# Tuning a helical minibinder against a HicA toxin

An arginine projects from the β-sheet of the target, a bacterial addiction module toxin of the HicA family. It shares the binding site with several histidines, a valine and a short loop. The binder has 94 residues and approaches this surface mainly with its first, second and fourth helices.

Target sequence: MPKLPIVKPIELIRVLNHLGFFEHHRVGSHAQFKNSDGRRVTVPAHAGQDINKKTLKGIIDDLDLSVEEFIKLL

Starting binder: SEAALDALVDEHADVFNPVIELLVDVAEDPTFSRAAALRRFRALKRRVRQSDIARDEELKAFRYLINDVIGQAEEKGDADRAAILRRLLRDVGQ

Folding the sequences together gives this model.
């Protein structure tokens, strides 16, 4: 099983933008991204901080990606 | 602190992400009624109460998130959306 990478918000956002997700709204330090199908992903956008691995795994799953597929998009 | 509340929300994303989604829906969807918003909010409060969060931290987190979106609605001049959000804010401790 591939290990979850260590990812900062800017890196995750780059992948999200590539997949057609763009920031729609922000609540506190949490940014909601949305694609053209109306799918939503919430990103903890704390500048310079690594994303919690539980949160990252949830986001990867919501994107219908394997960890390996996500890594290839970094 | 706001940083501490953001960390709590992130740590419990499974129960707080649906709250964030509701707040965005209320703020962005002019057809989203007050009654529907309250019904969804009360269901989400029950889920958050089932988690391992201290009561006072739970209330602070809800108020933090809701007040942030109220501020955004008021900045945009959207009094109707702000009023619904203020109704949710009143319901936090209920």
């Amino acid at each position: 099983m591939p290990k979850l990478p260590i990812v900062k918000p800017i890196e995750l956002i780059r992948v999200l933008n590539h997949l057609g997700f763009f920031e729609h709204h922000r609540v506190g330090s949490h940014a909601q991204f949305k694609n053209s199908d109306g799918r939503r992903v919430t990103v903890p956008a704390h500048a310079g901080q690594d994303i919690n691995k539980k949160t990252l795994k949830g986001i990867i799953d919501d994107l219908d990606l394997s960890v390996e597929e996500f890594i290839k998009l970094l | 602190s706001e940083a501490a509340l953001d960390a709590l929300v992130d740590e419990h994303a499974d129960v707080f992400n649906p709250v964030i989604e509701l707040l965005v829906d209320v703020a962005e969807d002019p057809t989203f009624s007050r009654a529907a918003a309250l019904r969804r909010f009360r269901a989400l409060k029950r889920r958050v109460r089932q988690s391992d969060i201290a009561r006072d931290e739970e209330l602070k987190a809800f108020r933090y998130l809701i007040n942030d979106v109220i501020g955004q609605a008021e900045e945009k001049g959207d009094a109707d959306r702000a009023a619904i959000l203020r109704r949710l804010l009143r319901d936090v401790g209920q």

All structures and changes in binding described here are computed predictions, not measurements. Each trial mutates the baseline, meaning the best design so far. Mutated positions always belong to the binder, and their contact partners to the target.

## Trial 1: Asn17→Ala + Asp68→Ala

Binder Asn17 rests against target Thr42, while Asp68 hydrogen-bonds to the backbone of target Gly28. The pair of mutations is predicted to be deleterious. Both alanines only graze the target, probably being too short to replace the lost contacts. The starting design remains the baseline.

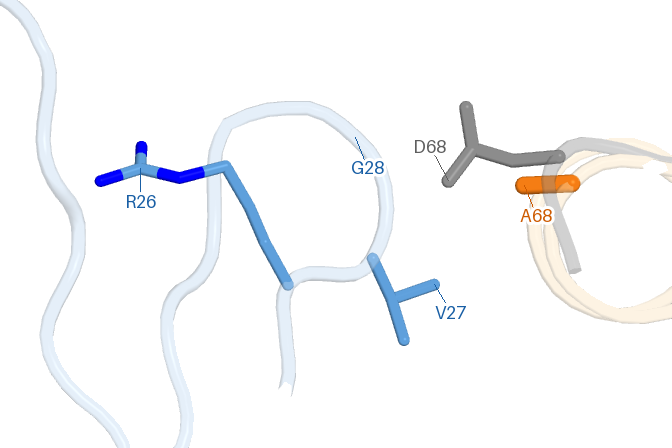
Asp68→Ala, with the old side chain in gray, the new one in orange, and target Arg26, Val27 and Gly28 in blue. Each close-up shows one of several predicted models, with close polar atoms joined by dashes; the description keeps to bonds found in a majority of the models.

## Trial 2: Ile20→Met + Glu21→Tyr

In helix 2, Ile20 lies against target Val27 and His30, and Glu21 forms a salt bridge with target Arg40. Predicted affinity is higher, and both mutations enter the baseline.

Met20 keeps the same partners, and Tyr21 leans on the arginine without a salt bridge. Flexible methionine may settle more comfortably, or the ring may cover the arginine better, but this trial cannot separate the two effects.

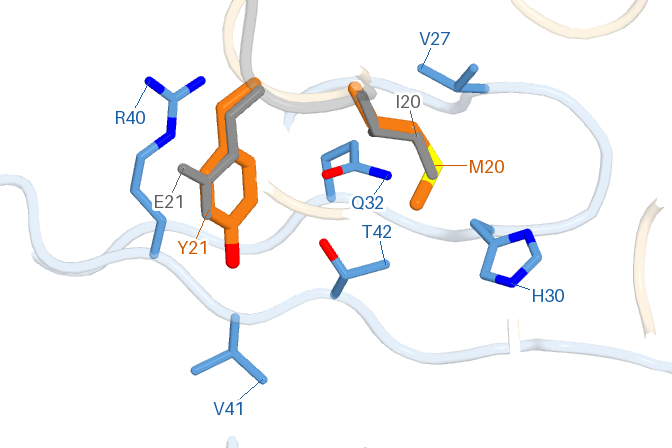
Ile20→Met + Glu21→Tyr, shown with target Val27, His30 and Arg40.

## Trial 3: Asp6→Asn + Tyr21→Glu

Asp6, in helix 1, hydrogen-bonds to target Ser29 and touches His30 and His46, while Tyr21 lies on target Arg40. The combination is predicted to be beneficial, so the baseline now carries Asn6, Met20 and Glu21.

Asn6 retains only the His46 contact, and binder Asp10 now also presses against that histidine. Glu21 touches the arginine without regaining its salt bridge. Removing a negative charge one turn from Asp10 may help that residue settle.

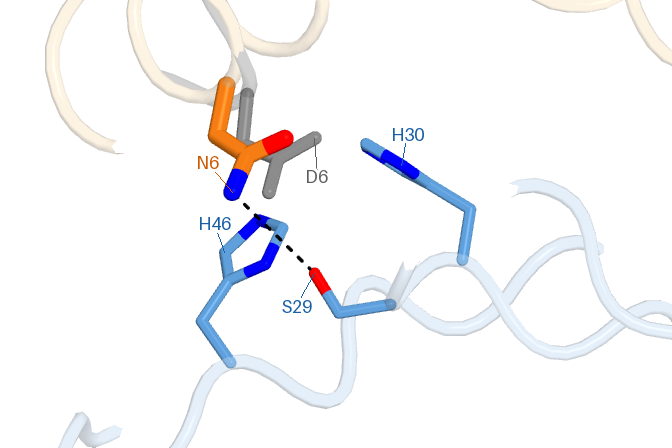
Asp6→Asn beside target Ser29, His30 and His46.

## Trial 4: Glu21→Thr + Asp25→Thr

Both acidic residues meet target Arg40, Asp25 through a salt bridge. Predicted affinity is much lower, and the binder can no longer be placed reliably on the target. Losing two charges opposite the arginine is a plausible cause, and two β-branched threonines may also weaken helix 2.

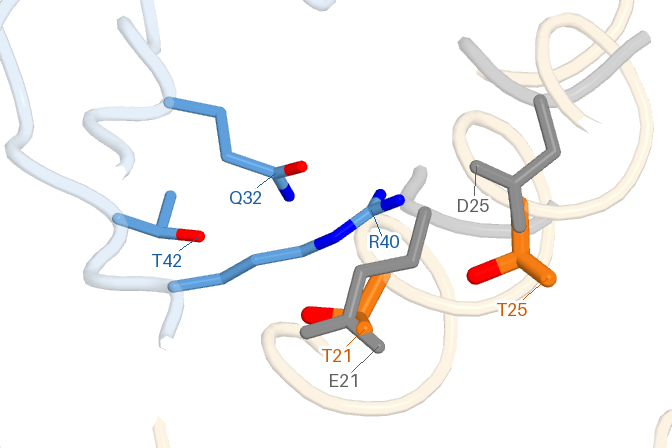
Glu21→Thr + Asp25→Thr, shown with target Gln32, Arg40 and Thr42.

## Trial 5: Asp10→Leu + Glu21→Lys

Asp10 hydrogen-bonds to target His30 and His46, and Glu21 sits against target Arg40. These mutations are predicted to be strongly deleterious. No dependable model of the complex emerges, so any explanation rests on chemistry: leucine cannot hydrogen-bond to the histidines, and lysine may repel the arginine.

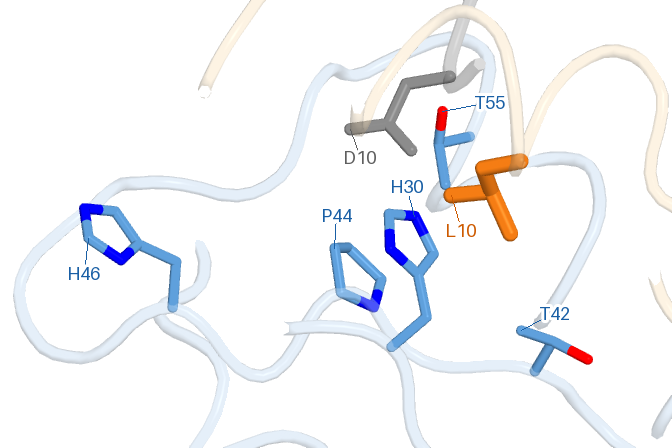
Asp10→Leu, shown with target His30, Pro44 and His46.

## Trial 6: Glu21→Lys + Gln72→Glu

Glu21 touches target Arg40, while Gln72, in helix 4, hydrogen-bonds to target His25 and the backbone of Arg26. The result is a much lower predicted affinity.

Lys21 finds a salt bridge with target Asp62 but stays beside the positive arginine. Glu72 keeps the His25 bond and loses the backbone bond, perhaps because it lacks glutamine's donor group. Either change could account for the drop.

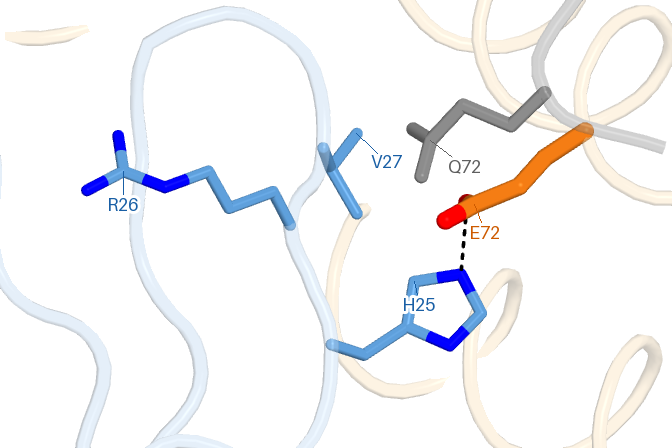
Gln72→Glu near target His25, Arg26 and Val27.

## Trial 7: Glu21→Tyr

Glu21, still resting on target Arg40, now changes alone. Tyrosine is predicted to be beneficial and joins Asn6 and Met20 in the baseline.

The ring lies against the arginine, and binder Asp68 gains contact with target Val27. Tyrosine probably offers the arginine a better surface than a glutamate that makes no salt bridge. This design differs from that of trial 2 only by Asn6, so the asparagine also earns credit of its own.

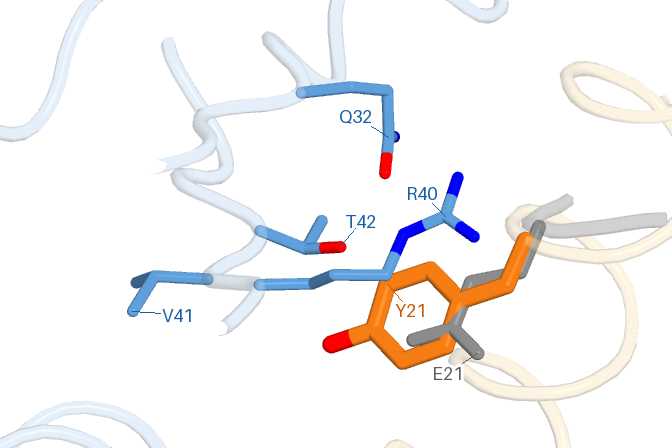
Glu21→Tyr with target Gln32, Arg40, Val41 and Thr42.

## Trial 8: Asn6→Tyr + Tyr21→Trp

Asn6 touches target His46, and Tyr21 touches target Arg40. With both enlarged, predicted affinity is lower.

Tyr6 adds contact with target Ser29. Trp21 spreads over target His24, Gln32, Phe33, Lys34 and Arg40, hydrogen-bonding to Gln32 and Thr42. These richer contacts do not explain the loss, a reminder that a larger interface need not be a better one.

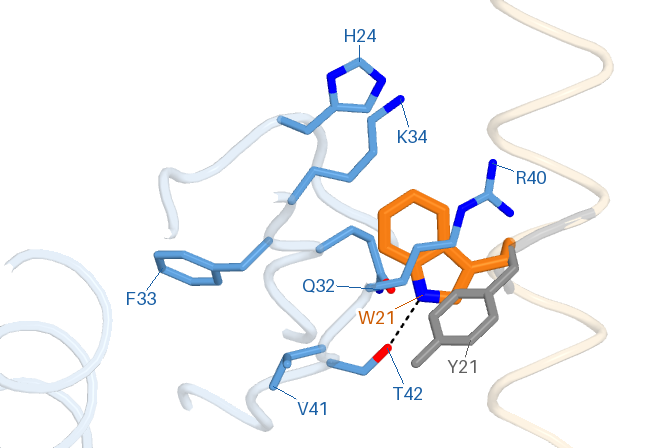
Tyr21→Trp among target His24, Gln32, Phe33, Lys34, Arg40 and Thr42.

## Trial 9: Val24→Ala

Val24, in helix 2, sits against target His25. Trimming it is predicted to be deleterious. Alanine still reaches the histidine, but binder Glu28 trades its hydrogen bond to target His24 for simple contact, and binder Asp68 leaves target Val27. Valine's shape may help hold the surrounding interface in register.

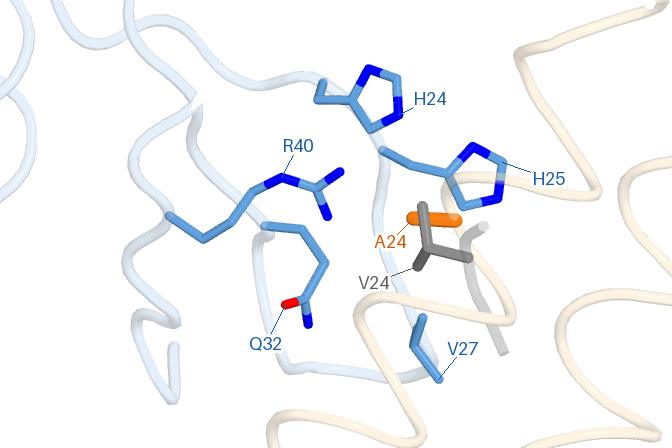
Val24→Ala near target His24, His25 and Val27.

## Trial 10: Asn17→Pro + Asp80→Glu

Asn17 meets target Thr42, whereas Asp80, in helix 5, has no lasting contact with the target. Predicted affinity falls sharply.

Pro17 still touches the threonine, but helix 1 shifts its contacts and binder Glu28 no longer rests on target His25. Proline lacks a backbone NH and may distort helix 2, making it the likelier cause, although it is not tested alone.

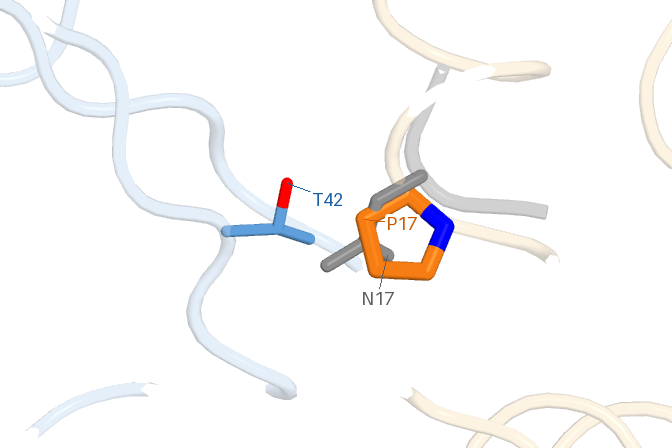
Asn17→Pro beside target Thr42.

## Trial 11: Asp10→Gly + Glu28→Leu

Each acid hydrogen-bonds to a pair of target histidines: Asp10 to His30 and His46, Glu28 to His24 and His25. Replacing both is predicted to be strongly deleterious.

Gly10 only brushes target His30 and Thr55, and Leu28 scarcely reaches its histidines. The binder appears to lose polar anchors at both ends of the site, and glycine may also loosen helix 1.

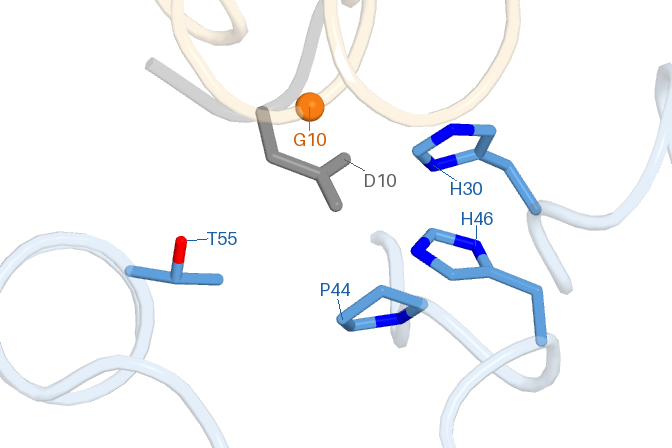
Asp10→Gly with target His30, Pro44, His46 and Thr55.

## Trial 12: Asp10→Thr + Met20→His

Asp10 bridges target His30 and His46, and Met20 covers target Val27 and His30. Predicted affinity is far lower, with no trustworthy bound arrangement to inspect. Threonine is presumably a poor substitute for a carboxylate, and polar histidine may be ill suited to the valine's hydrophobic surface.

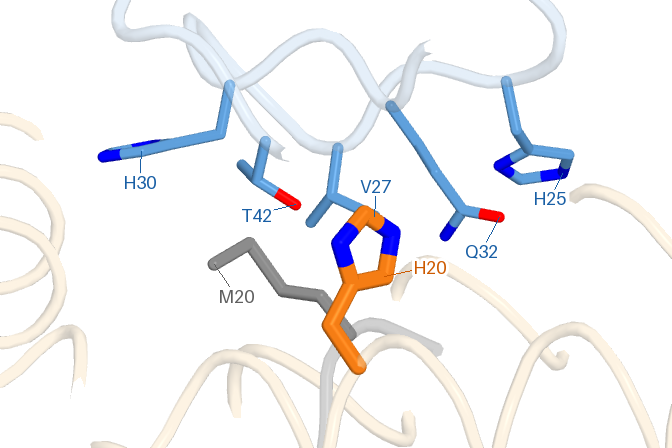
Met20→His, shown with target Val27, His30 and Thr42.

## Trial 13: Val69→Gln + Gln72→Trp

In helix 4, Val69 touches target Val27, and Gln72 bonds to the backbone of target Arg26. The exchange is predicted to be neutral, leaving the baseline unchanged.

Gln69 keeps the valine contact, takes over the backbone bond and also bonds to target His25, against which Trp72 now lies. One glutamine seems to stand in for the other, while the loss of binder Glu28's bond to that histidine may offset any gain.

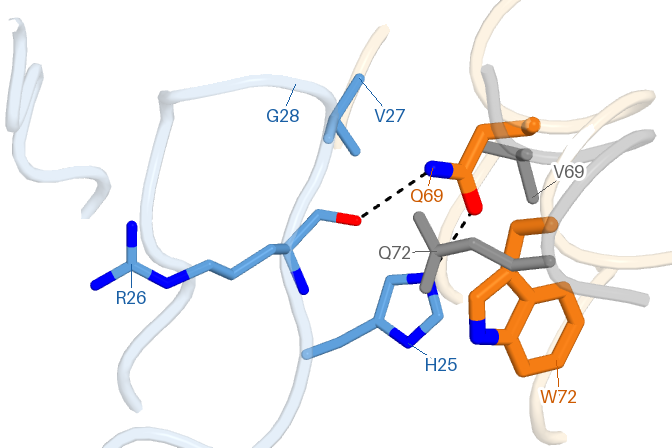
Val69→Gln + Gln72→Trp alongside target His25, Arg26, Val27 and Gly28.

## Trial 14: Val24→Leu + Asp68→Thr

Val24 contacts target His25, while Asp68 touches target Val27 and bonds to the Gly28 backbone. This variant has lower predicted affinity.

Leu24 extends to target Arg26, Val27 and Gln32, but Thr68 lacks the backbone bond and binder Leu65 loses touch with target Val27. The missing bond, as in trial 1, or crowding by Leu24 could be responsible.

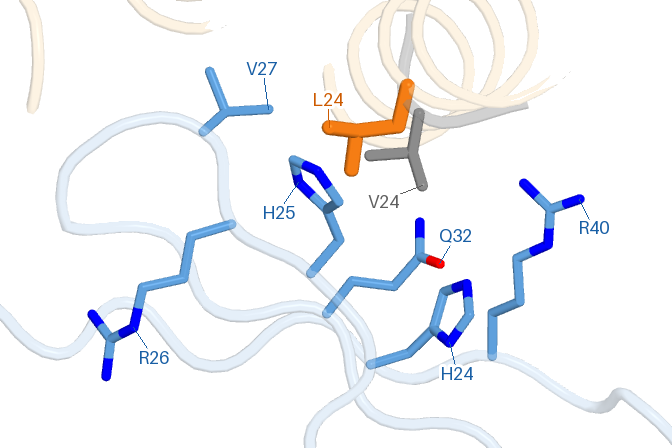
Val24→Leu facing target His25, Arg26, Val27 and Gln32.

## Trial 15: Asp10→Tyr + Val24→Ser

Asp10 links target His30 and His46 and rests on Pro44, and Val24 meets target His25. Together the mutations are predicted to be highly deleterious.

Tyr10 lies along target Pro44, Ile51, Asn52 and Thr55, bonding to the Asn52 backbone, and Ser24 bonds to target His25. These additions apparently cannot replace the histidine bonds lost from binder Asp10 and, indirectly, Glu28.

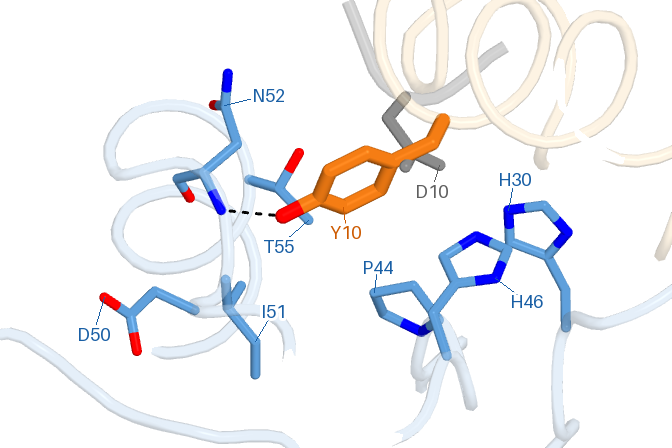
Asp10→Tyr with target His30, Pro44, His46, Ile51, Asn52 and Thr55.

## Trial 16: Tyr21→Phe + Glu28→Lys

Tyr21 lies on target Arg40, and Glu28 bonds to target His24 and His25. Predicted affinity drops steeply.

Phe21 keeps the arginine contact and adds target Gln32, while Lys28 touches both histidines without bonding to either. The charge reversal is the more plausible cause, though the missing tyrosine hydroxyl may contribute.

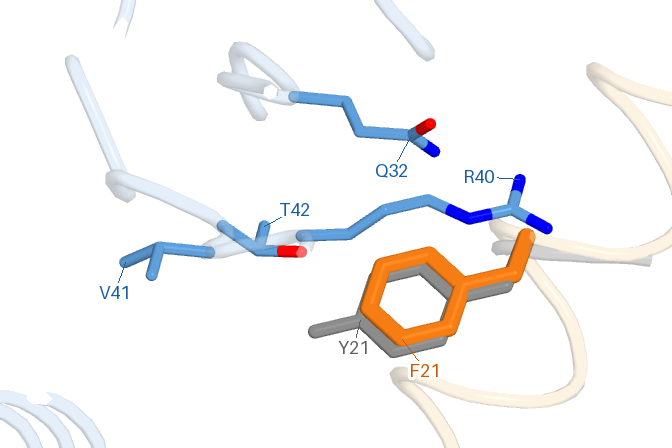
Tyr21→Phe near target Gln32, Arg40 and Thr42.

## Trial 17: Asp10→His

Asp10, the partner of target His30 and His46, is the only residue changed. The mutation is predicted to be strongly deleterious.

His10 touches target Pro44, Asn52 and Thr55 and bonds to the Asn52 backbone, but both histidine bonds disappear. This isolates the importance of position 10 and suggests that losing its compact carboxylate also hurts the leucine, glycine, threonine and tyrosine variants.

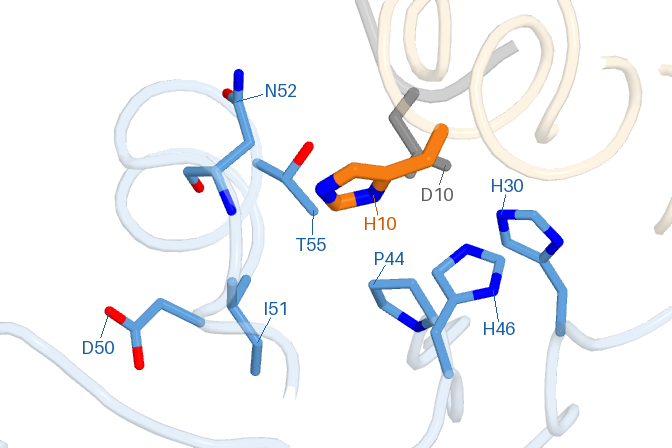
Asp10→His with target His30, Pro44, His46, Asn52 and Thr55.

## The final design

The best design is the baseline set in trial 7, carrying Asp6→Asn + Ile20→Met + Glu21→Tyr. Its predicted affinity is much higher than that of the starting binder, and its interface is modelled with confidence.

Final binder: SEAALNALVDEHADVFNPVMYLLVDVAEDPTFSRAAALRRFRALKRRVRQSDIARDEELKAFRYLINDVIGQAEEKGDADRAAILRRLLRDVGQ

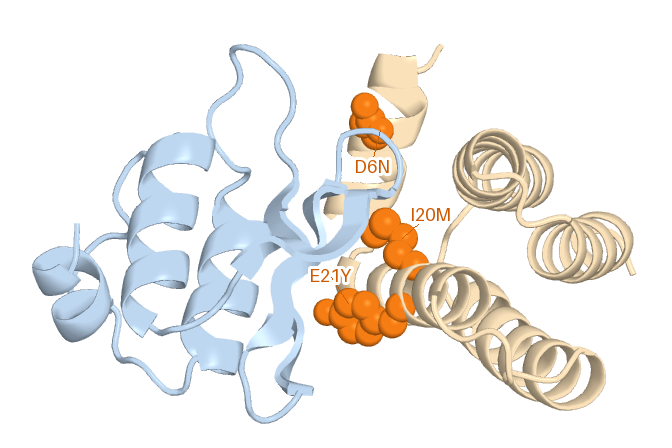
The final complex, with the target in pale blue, the binder in pale orange, and side chains that differ from the start as orange spheres.

## What this target wants from a binder

The predictions favor acidic side chains opposite the target's histidine pairs. The clearest case is binder Asp10, between target His30 and His46. Binder Glu28 appears to do the same job at target His24 and His25, though it is only tested alongside other mutations.

At target Arg40, the preferred arrangement is binder Tyr21 lying against the side chain while Asp25 supplies the salt bridge. Target His25, Val27 and His30 suit moderately sized hydrophobic residues, here binder Met20, Val24, Leu65 and Val69. Binder Asp68 and Gln72 offer polar groups to the nearby target backbone, and neutral asparagine is preferred over aspartate at binder position 6.

The predictions argue against replacing binder Asp10 or shrinking Val24. Less directly, the paired mutations warn against lysine at 21 or 28, proline at 17, removing both acids beside the target arginine, and adding bulk merely to gain contacts.